An antibody Fv against an ArsR family regulator

A glutamate sits in a loop just beyond a helix of the target, an ArsR family transcriptional regulator from Alphaproteobacteria, with the starting antibody's heavy chain gathered around it. All structures and outcomes here come from computation, not experiment.

Target: MICLPEASEHRLRQLKAIASDVRLTVLEWLKDPRTNFPNQKTEDPAKIGVCVTLIAAKAEISQPTASRHLEILKNSDFVKIRKIHSWSFYSRNEDAIKEFSRWLSINV

Starting Fv: VH: EVQLVESGGGLIQPGGSLRLSCAASGFTFSKYSMSWVRQAPGKGLEWVSVISSIGTINYADSVKGRFTISRDNSKNTLYLQMSSLRAEDTAVYYCARVDQGIMDYWGQGTMVTVSS VL: DIQMTQSPFTLSASVGDRVTITCRASQSVDNLLNWYQQKPGKAPKLLIYAADDLQSGVPSRFSGSESGTDFTLTISSLQPEDFATYYCQQYYGPPSTFGQGTKVEIK

Co-folded model of the target and the binder:
């Protein structure tokens, strides 16, 4: 008999991922990436996502620190990454965020 | 029209304290990072500190532990609390609006002189 | 900290000359480099951001370029109003840092 936990390992990862002012704010900025990152002109931020370098610059943190935050969000499925050459672009994973929000409303 | 007006400069003895203010208008203050940059007489620009829209703070090594940057978004005001002042802190202090690391608007500066 | 080394410190030129100012980063800063112009008694003014993007209202005679850790500001045909001091600034990593400045003077 499987006794499945009320919170899976993935759900714990998701909860930990949003337990950060920086990560919550990055998710908020990515809701309107053209407005929040207007200096990204070569790759449309609404279509491709936002470059990690601009996220780091807006947050006033180092690029390794920004990359670590974005990796945490990616491993929780809250953001998606797209690589073009050597650059990484991040966007919201709306399906995963919506699914998590529904799970949260039912189980917490 | 974006405007930044620094105030609070003056003459102070070494070891003293001074608080600079920068009044901002013409933009949504809470959405931008804000920075202090200083320039000693006849010298180049020296980055001093930044405070981001989410409260992330960085300092130049030369002022770390002596200067404190802060902001009051309800008053559209940036502050720099300076303590343990030294002669080498003598400079014009500029307030700058920062957009993703880019200082696109600057105030006219306020002069701080640290002298016996 | 990332050091920005500007050269030359002083440059003498005539109106109409092509002027080139170089800024070298002590490590990679991607394209996160700005150029500022400062006239005596005035606050700095942003000319170029992201290494080669012209700020609104800046004349097209100004341009920026990069090669590795070397960044170049070029004024294609120097005008009387361009006699000023120029600074580069990296914003790749905290803390941000400026170059020492290049004063462009009348020959």
């Amino acid at each position: 008999m499987i006794c499945l936990p009320e919170a899976s390992e993935h759900r714990l990862r998701q909860l930990k991922a949003i337990a950060s002012d920086v990560r919550l704010t990055v998710l908020e900025w990515l809701k309107d990436p053209r407005t929040n990152f207007p200096n990204q002109k070569t790759e449309d931020p609404a279509k491709i996502g936002v470059c990690v370098t601009l996220i780091a610059a807006k947050a006033e943190i180092s690029q390794p620190t920004a990359s670590r935050h974005l990796e945490i969000l990616k491993n929780s499925d809250f953001v998606k990454i797209r690589k073009i050459h050597s650059w990484s672009f991040y966007s919201r994973n709306e399906d995963a965020i919506k699914e998590f929000s529904r799970w949260l409303s039912i189980n917490v | 029209e974006v405007q930044l007006v620094e105030s609070g400069g003056g003459l102070i003895q070494p070891g003293g304290s001074l608080r600079l203010s920068c009044a901002a208008s013409g933009f949504t203050f809470s959405k931008y990072s804000m920075s202090w940059v200083r320039q000693a007489p006849g010298k180049g620009l020296e980055w001093v500190s930044v405070i981001s829209s989410i409260g992330t703070i960085n300092y130049a090594d030369s002022v770390k532990g002596r200067f404190t940057i802060s902001r009051d978004n309800s008053k559209n005001t940036l502050y720099l609390q300076m303590s343990s002042l030294r002669a080498e802190d003598t400079a014009v202090y500029y307030c700058a609006r920062v957009d993703q690391g880019i200082m696109d608007y600057w105030g006219q500066g306020t002069m701080v002189t640290v002298s016996s | 900290d990332i050091q920005m080394t500007q050269s030359p410190f002083t440059l003498s030129a005539s109106v109409g000359d092509r002027v080139t100012i170089t800024c070298r980063a002590s490590q990679s800063v991607d394209n996160l480099l700005n150029w500022y112009q400062q006239k005596p008694g005035k606050a700095p003014k942003l000319l170029i951001y992201a290494a080669d993007d012209l700020q609104s209202g800046v004349p097209s005679r100004f341009s920026g370029s990069e090669s590795g850790t070397d960044f170049t500001l070029t004024i294609s045909s120097l005008q009387p109003e361009d006699f000023a001091t120029y600074y580069c600034q990296q914003y790749y990593g905290p803390p941000s840092t400026f170059g020492q400045g290049t004063k462009v003077e009348i020959k």

Numbering runs sequentially along each chain. Antibody residues are labelled heavy-chain or light-chain, and unlabelled residues are the target's. The glutamate, Glu60, meets heavy-chain Ser33, Val50, Ser52 and Asn58. Each mutant is built on and compared with the current lead, initially this Fv.

Is the mutant with heavy-chain I102T and light-chain P94S/P95T predicted to bind worse? Yes, far worse. No reliable pose emerges. Light-chain Pro94 rests against Ile61 and Ser62 in the lead, and removing both prolines may loosen CDR-L3. Heavy-chain Ile102 only grazes Asn39.

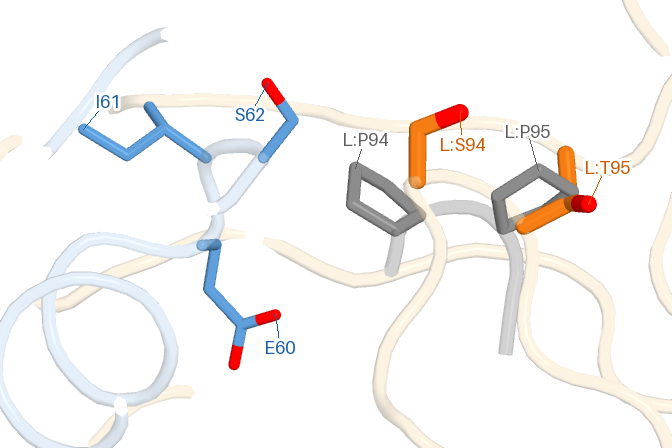
Light-chain P94S/P95T laid onto the earlier pose near Glu60, Ile61 and Ser62, with old side chains gray, new ones orange and target residues blue. These views use one predicted model apiece and draw its polar contacts as dashes; some don't hold up in repeat predictions, and the text doesn't count them.

Does heavy-chain S53T/Q100Y with light-chain Y49F reduce predicted affinity? Yes, sharply. In the lead, heavy-chain Gln100 in CDR-H3 lies against Lys58, heavy-chain Ser53 brushes Trp29 and light-chain Tyr49 meets Asn39. A bulky ring may not fit beside Lys58, but there is no dependable pose to check.

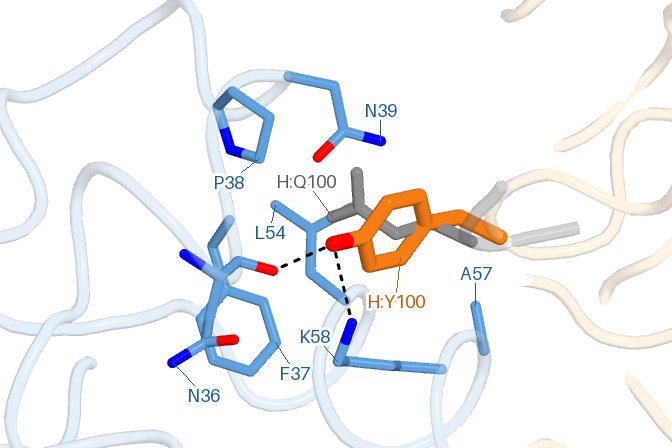
Heavy-chain Q100Y near Phe37, Leu54, Ala57 and Lys58.

What happens to predicted affinity with heavy-chain I54T/D99N and light-chain P94L? It falls steeply, and placement becomes uncertain. Heavy-chain Ile54 in CDR-H2 covers Val22, Thr25 and Ala59, a largely nonpolar patch that smaller, polar threonine may suit poorly. The light-chain proline beside Ile61 also goes.

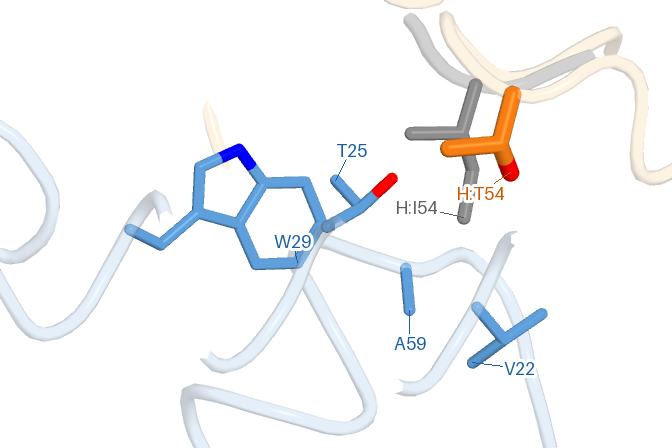
Heavy-chain I54T near Val22, Thr25, Trp29 and Ala59.

Is the mutant with heavy-chain T56N/Q100I and light-chain D30K expected to bind worse? No, far better, and it becomes the current lead. Where glutamine met only Lys58, heavy-chain Ile100 reaches Phe37, Leu54, Ala57 and Lys58, suggesting that this hollow favors a hydrophobic side chain. Heavy-chain Asn56 preserves the hydrogen bond to Ala59's backbone. Light-chain Lys30 settles against Thr53 and Trp87, whereas aspartate merely grazed Thr53, and light-chain Tyr92 gains a backbone hydrogen bond to Gln63. Any of the changes may contribute.

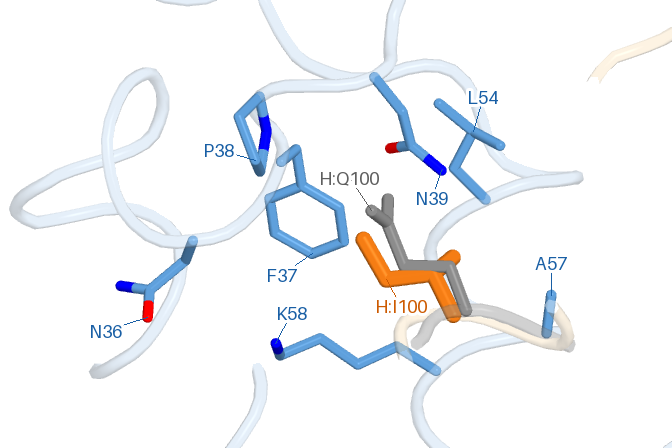
Heavy-chain Q100I near Phe37, Leu54, Ala57 and Lys58.

Does heavy-chain I54N/I100D with light-chain Y49T lower modelled affinity? Yes, greatly, leaving no credible pose. Two isoleucines on nonpolar surfaces turn polar, and burying aspartate beside Phe37 and Leu54 would probably be costly. The light-chain ring against Asn39 disappears too.

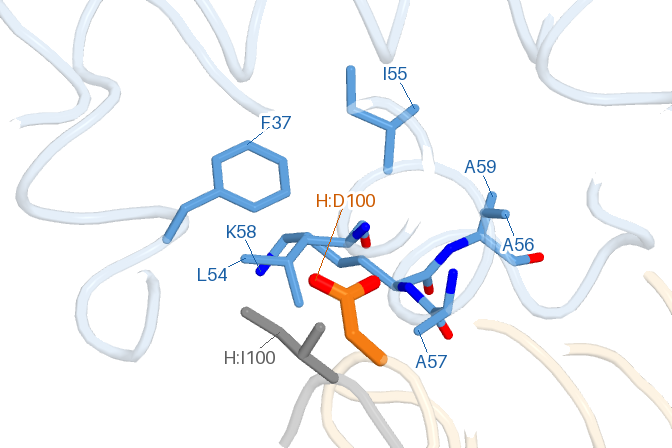
Heavy-chain I100D laid onto the earlier pose near Phe37, Leu54 and Lys58.

How does predicted affinity respond to heavy-chain S52A/N56Q and light-chain P94G? It drops heavily. Heavy-chain Ala52 still touches Glu60 and heavy-chain Gln56 still touches Ile61, but both positions lose their hydrogen bonds to Ala59's backbone. Alanine has no hydroxyl, and glutamine may be too long. Light-chain Gly94 gives up Ile61 and Ser62.

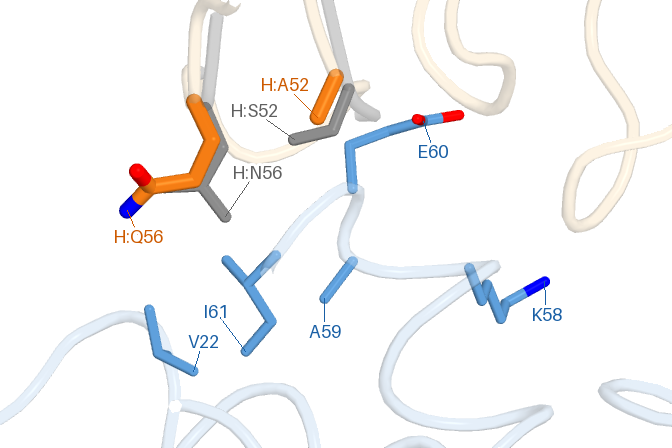
Heavy-chain S52A/N56Q near Ala59, Glu60 and Ile61.

Is the mutant with heavy-chain S53A/N58D and light-chain Y91F predicted to bind worse? Yes, much worse, with no trustworthy pose. Heavy-chain Asn58 hydrogen-bonds to Glu60's backbone, and aspartate would put like charges close together. The other changes remove hydroxyls from residues near Trp29 and Ala57.

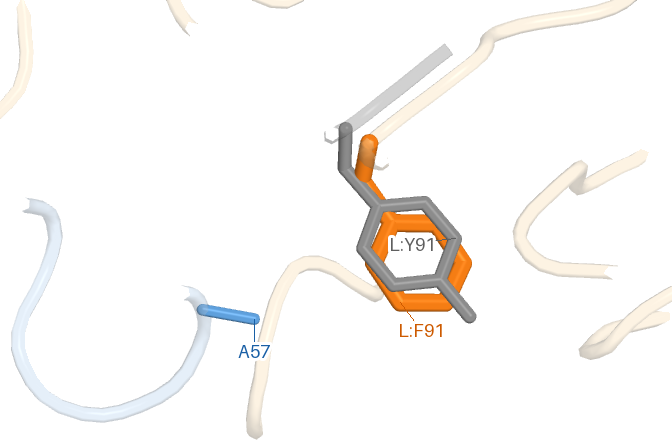
Light-chain Y91F near Ala57.

Does heavy-chain S33G with light-chain D52F/Y91G reduce predicted affinity? No, it increases, making this the current lead. Heavy-chain Gly33 loses Glu60, light-chain Gly91 retains only a faint contact with Ala57, and light-chain position 52 stays off the target. These local contacts do not explain the gain. Smaller side chains may let the antibody resettle, since heavy-chain Ile54 adds Asp21 and Trp29 and heavy-chain Ser52 now packs against Ala59.

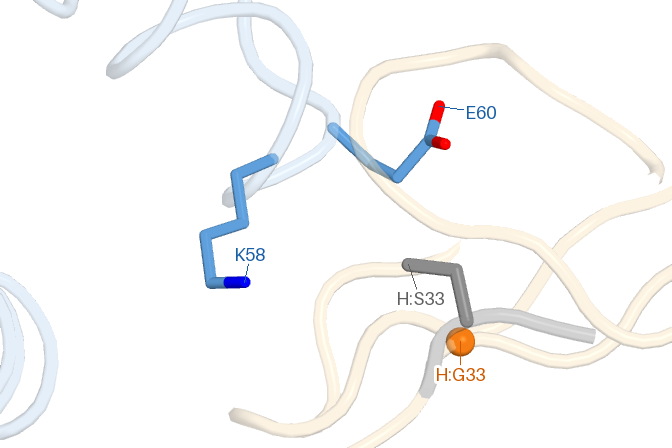
Heavy-chain S33G near Lys58 and Glu60.

What does light-chain D53N/G91Y/P94G do to predicted affinity? It falls a long way, and no firm pose remains. Light-chain Asp53 in CDR-L2 forms a salt bridge with Lys41 that neutral asparagine cannot make. Glycine also strips away the side chain beside Ile61, while tyrosine returns bulk near Ala57.

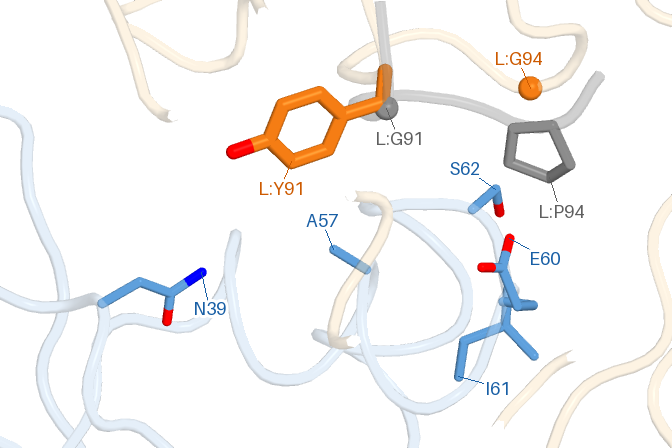
Light-chain G91Y/P94G near Ala57, Ile61 and Ser62.

Is the mutant with heavy-chain N56D/I100V and light-chain L32P expected to bind worse? Yes, far worse, with its placement unresolved. Aspartate lacks the amide donor that probably serves Ala59's backbone, and valine offers the Phe37 hollow less surface. Proline replaces a leucine against Thr53 and could distort CDR-L1.

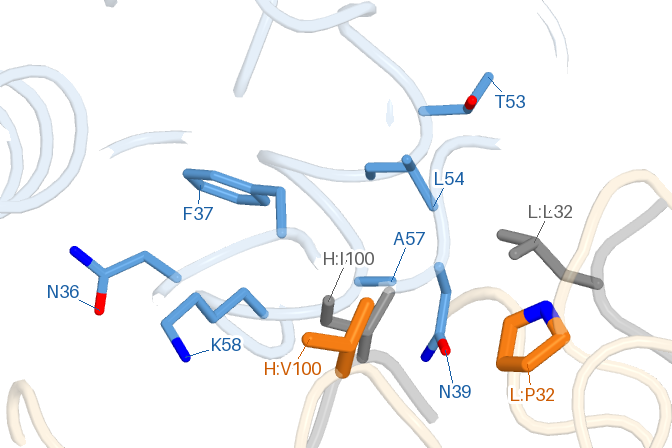
Heavy-chain I100V and light-chain L32P near Phe37, Thr53, Leu54 and Lys58.

Does heavy-chain S52N with light-chain K30L/G91V lower modelled affinity? Yes, severely. Heavy-chain Ser52 sits against Ala59 and Glu60, where asparagine may be too large. Light-chain Lys30, against Thr53 and Trp87, is replaced, and valine adds bulk near Ala57. Without a reliable pose, the cause stays open.

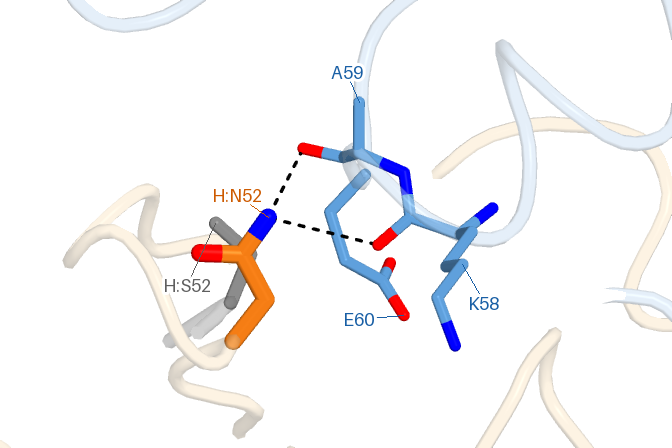
Heavy-chain S52N near Lys58, Ala59 and Glu60.

How does predicted affinity shift with heavy-chain I100Q and light-chain K30G/G91Y? It plunges, and the model cannot place the antibody securely. Glutamine returns polarity to the Phe37 hollow, while glycine removes the side chain against Thr53 and Trp87. The restored tyrosine was tolerated in earlier leads, so it is hard to blame alone.

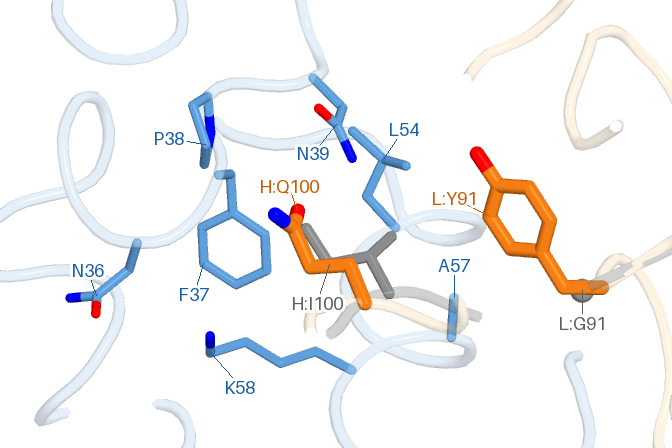
Heavy-chain I100Q and light-chain G91Y near Phe37, Leu54, Ala57 and Lys58.

Is the mutant with heavy-chain G33S and light-chain P94I/S96R predicted to bind worse? No, better, and it takes over as the current lead. Light-chain Ser96 had no lasting contact, but arginine forms a salt bridge with Glu60 and a hydrogen bond to Ala57's backbone, plausibly driving the gain. Light-chain Ile94 keeps Ile61 but not Ser62, and the restored heavy-chain Ser33 brushes Lys58 and Glu60. The gain comes despite heavy-chain Ser52 losing Ala59 and light-chain Lys30 losing Thr53.

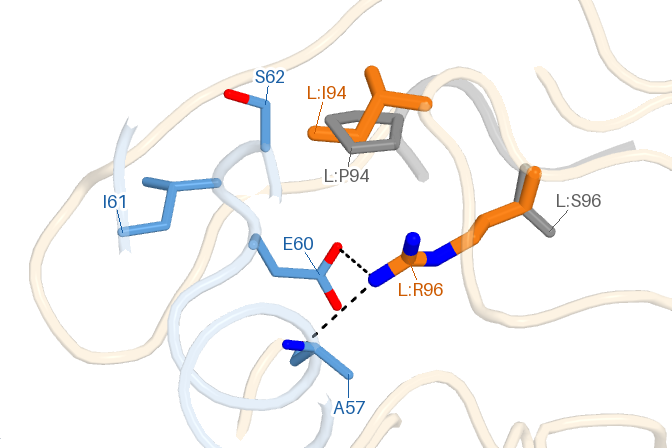
Light-chain P94I/S96R near Ala57, Glu60, Ile61 and Ser62.

Does heavy-chain N56T/I100Q/I102A reduce predicted affinity? Yes, it decreases. Heavy-chain Thr56 keeps the bond to Ala59, but heavy-chain Gln100 loses Lys58 while retaining Phe37, Asn39 and Leu54, and heavy-chain Ala102 no longer grazes Asn39. Lys41 trades its salt bridge with light-chain Asp53 for a hydrogen bond with light-chain Tyr49. Poorer hydrophobic packing and the lost charge pair may both matter.

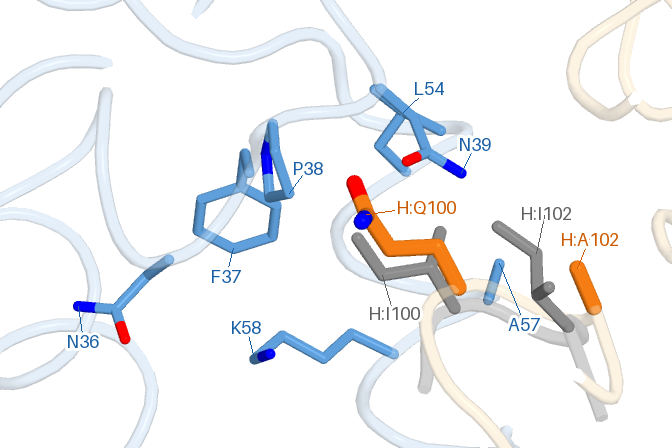
Heavy-chain I100Q/I102A near Phe37, Asn39, Leu54 and Lys58.

What happens to predicted affinity with heavy-chain S52R/G101N and light-chain Y92N? It falls sharply, without a convincing pose. Heavy-chain Ser52 and Gly101 both border Glu60, so larger residues may crowd it, even an oppositely charged arginine. The light-chain ring against Thr53 and Gln63 is also removed.

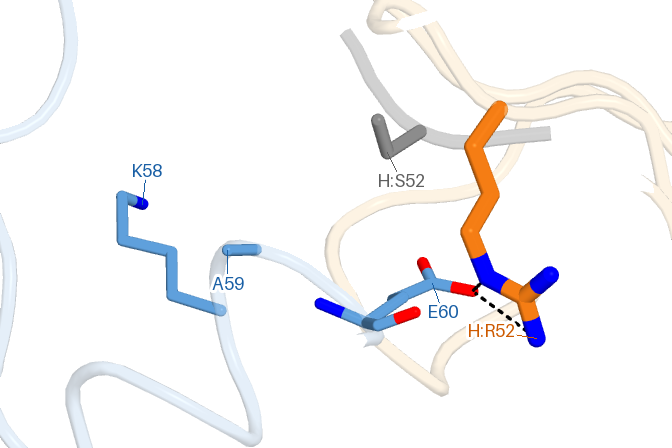
Heavy-chain S52R near Lys58, Ala59 and Glu60.

Is the mutant with heavy-chain N56T and light-chain D53N/I94D expected to bind worse? Yes, much worse. Heavy-chain Thr56 again holds Ala59's backbone and adds Glu60, so the light-chain changes look likelier causes. Light-chain Asn53 loses the salt bridge and scarcely reaches Lys41, while light-chain Asp94 abandons hydrophobic Ile61. A new hydrogen bond from light-chain Tyr92 to Gln63 does not compensate.

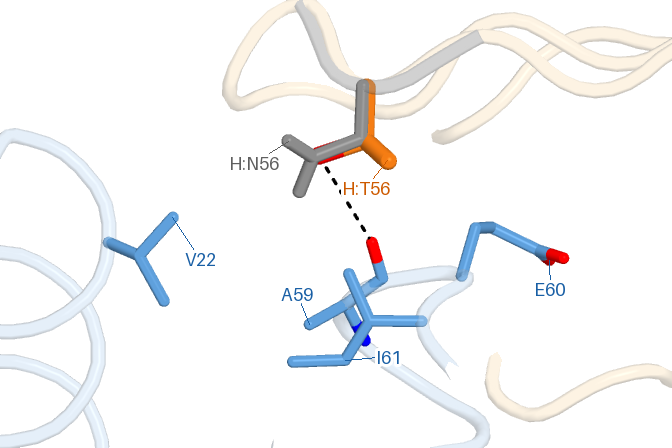
Heavy-chain N56T near Ala59, Glu60 and Ile61.

Does heavy-chain D99Y with light-chain Y49W/Y92H lower modelled affinity? Yes, greatly. Heavy-chain Asp99 has a salt bridge with Lys58 in the lead, which tyrosine exchanges for Pro38 packing and a hydrogen bond to Thr35's backbone. Light-chain Trp49 adds Lys41 to Asn39, but light-chain His92 loses Thr53, and light-chain Arg96 loses its bond to Ala57. The new contacts apparently cannot replace the old ones.

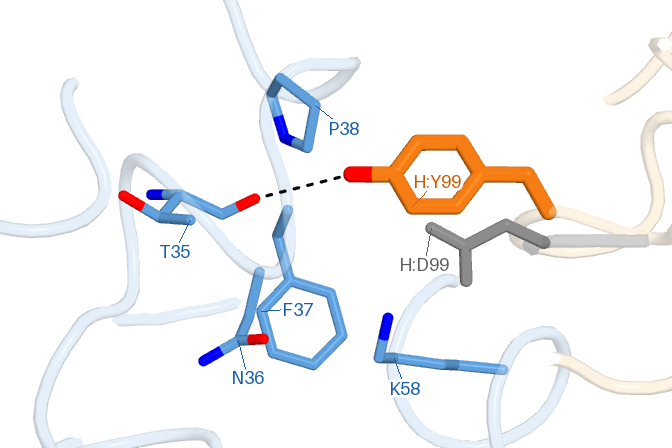
Heavy-chain D99Y near Thr35, Pro38 and Lys58.

The best design overall carries heavy-chain T56N/Q100I and light-chain D30K/D52F/Y91G/P94I/S96R. It is predicted to bind far better than the start, with a confidently modelled interface.

Final Fv: VH: EVQLVESGGGLIQPGGSLRLSCAASGFTFSKYSMSWVRQAPGKGLEWVSVISSIGNINYADSVKGRFTISRDNSKNTLYLQMSSLRAEDTAVYYCARVDIGIMDYWGQGTMVTVSS VL: DIQMTQSPFTLSASVGDRVTITCRASQSVKNLLNWYQQKPGKAPKLLIYAAFDLQSGVPSRFSGSESGTDFTLTISSLQPEDFATYYCQQGYGIPRTFGQGTKVEIK

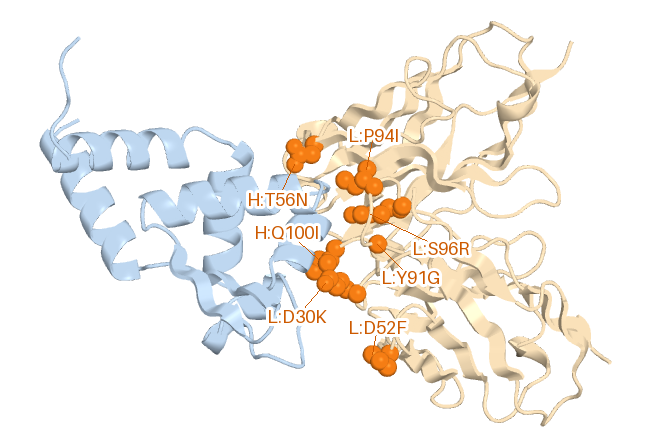
The final complex, with the target pale blue, the binder pale orange and side chains that differ from the start as orange spheres.

The predictions favor isoleucine at three places: heavy-chain 100 against Phe37, Leu54 and Lys58, heavy-chain 54 against Val22, Thr25 and Trp29, and light-chain 94 against Ile61, where proline also serves. They favor complementary charges, with light-chain Arg96 at Glu60, heavy-chain Asp99 at Lys58 and light-chain Asp53 at Lys41. Heavy-chain Asn56 and Asn58 supply hydrogen bonds to the backbone of Ala59 and Glu60, while light-chain Tyr49 and Tyr92 cover Asn39 and Gln63.

They disfavor polar replacements for those isoleucines, extra acids or crowding around Glu60, and loss of the salt bridges. Because the changes always came in groups, these preferences are inferences from combinations, and no single change is tested alone.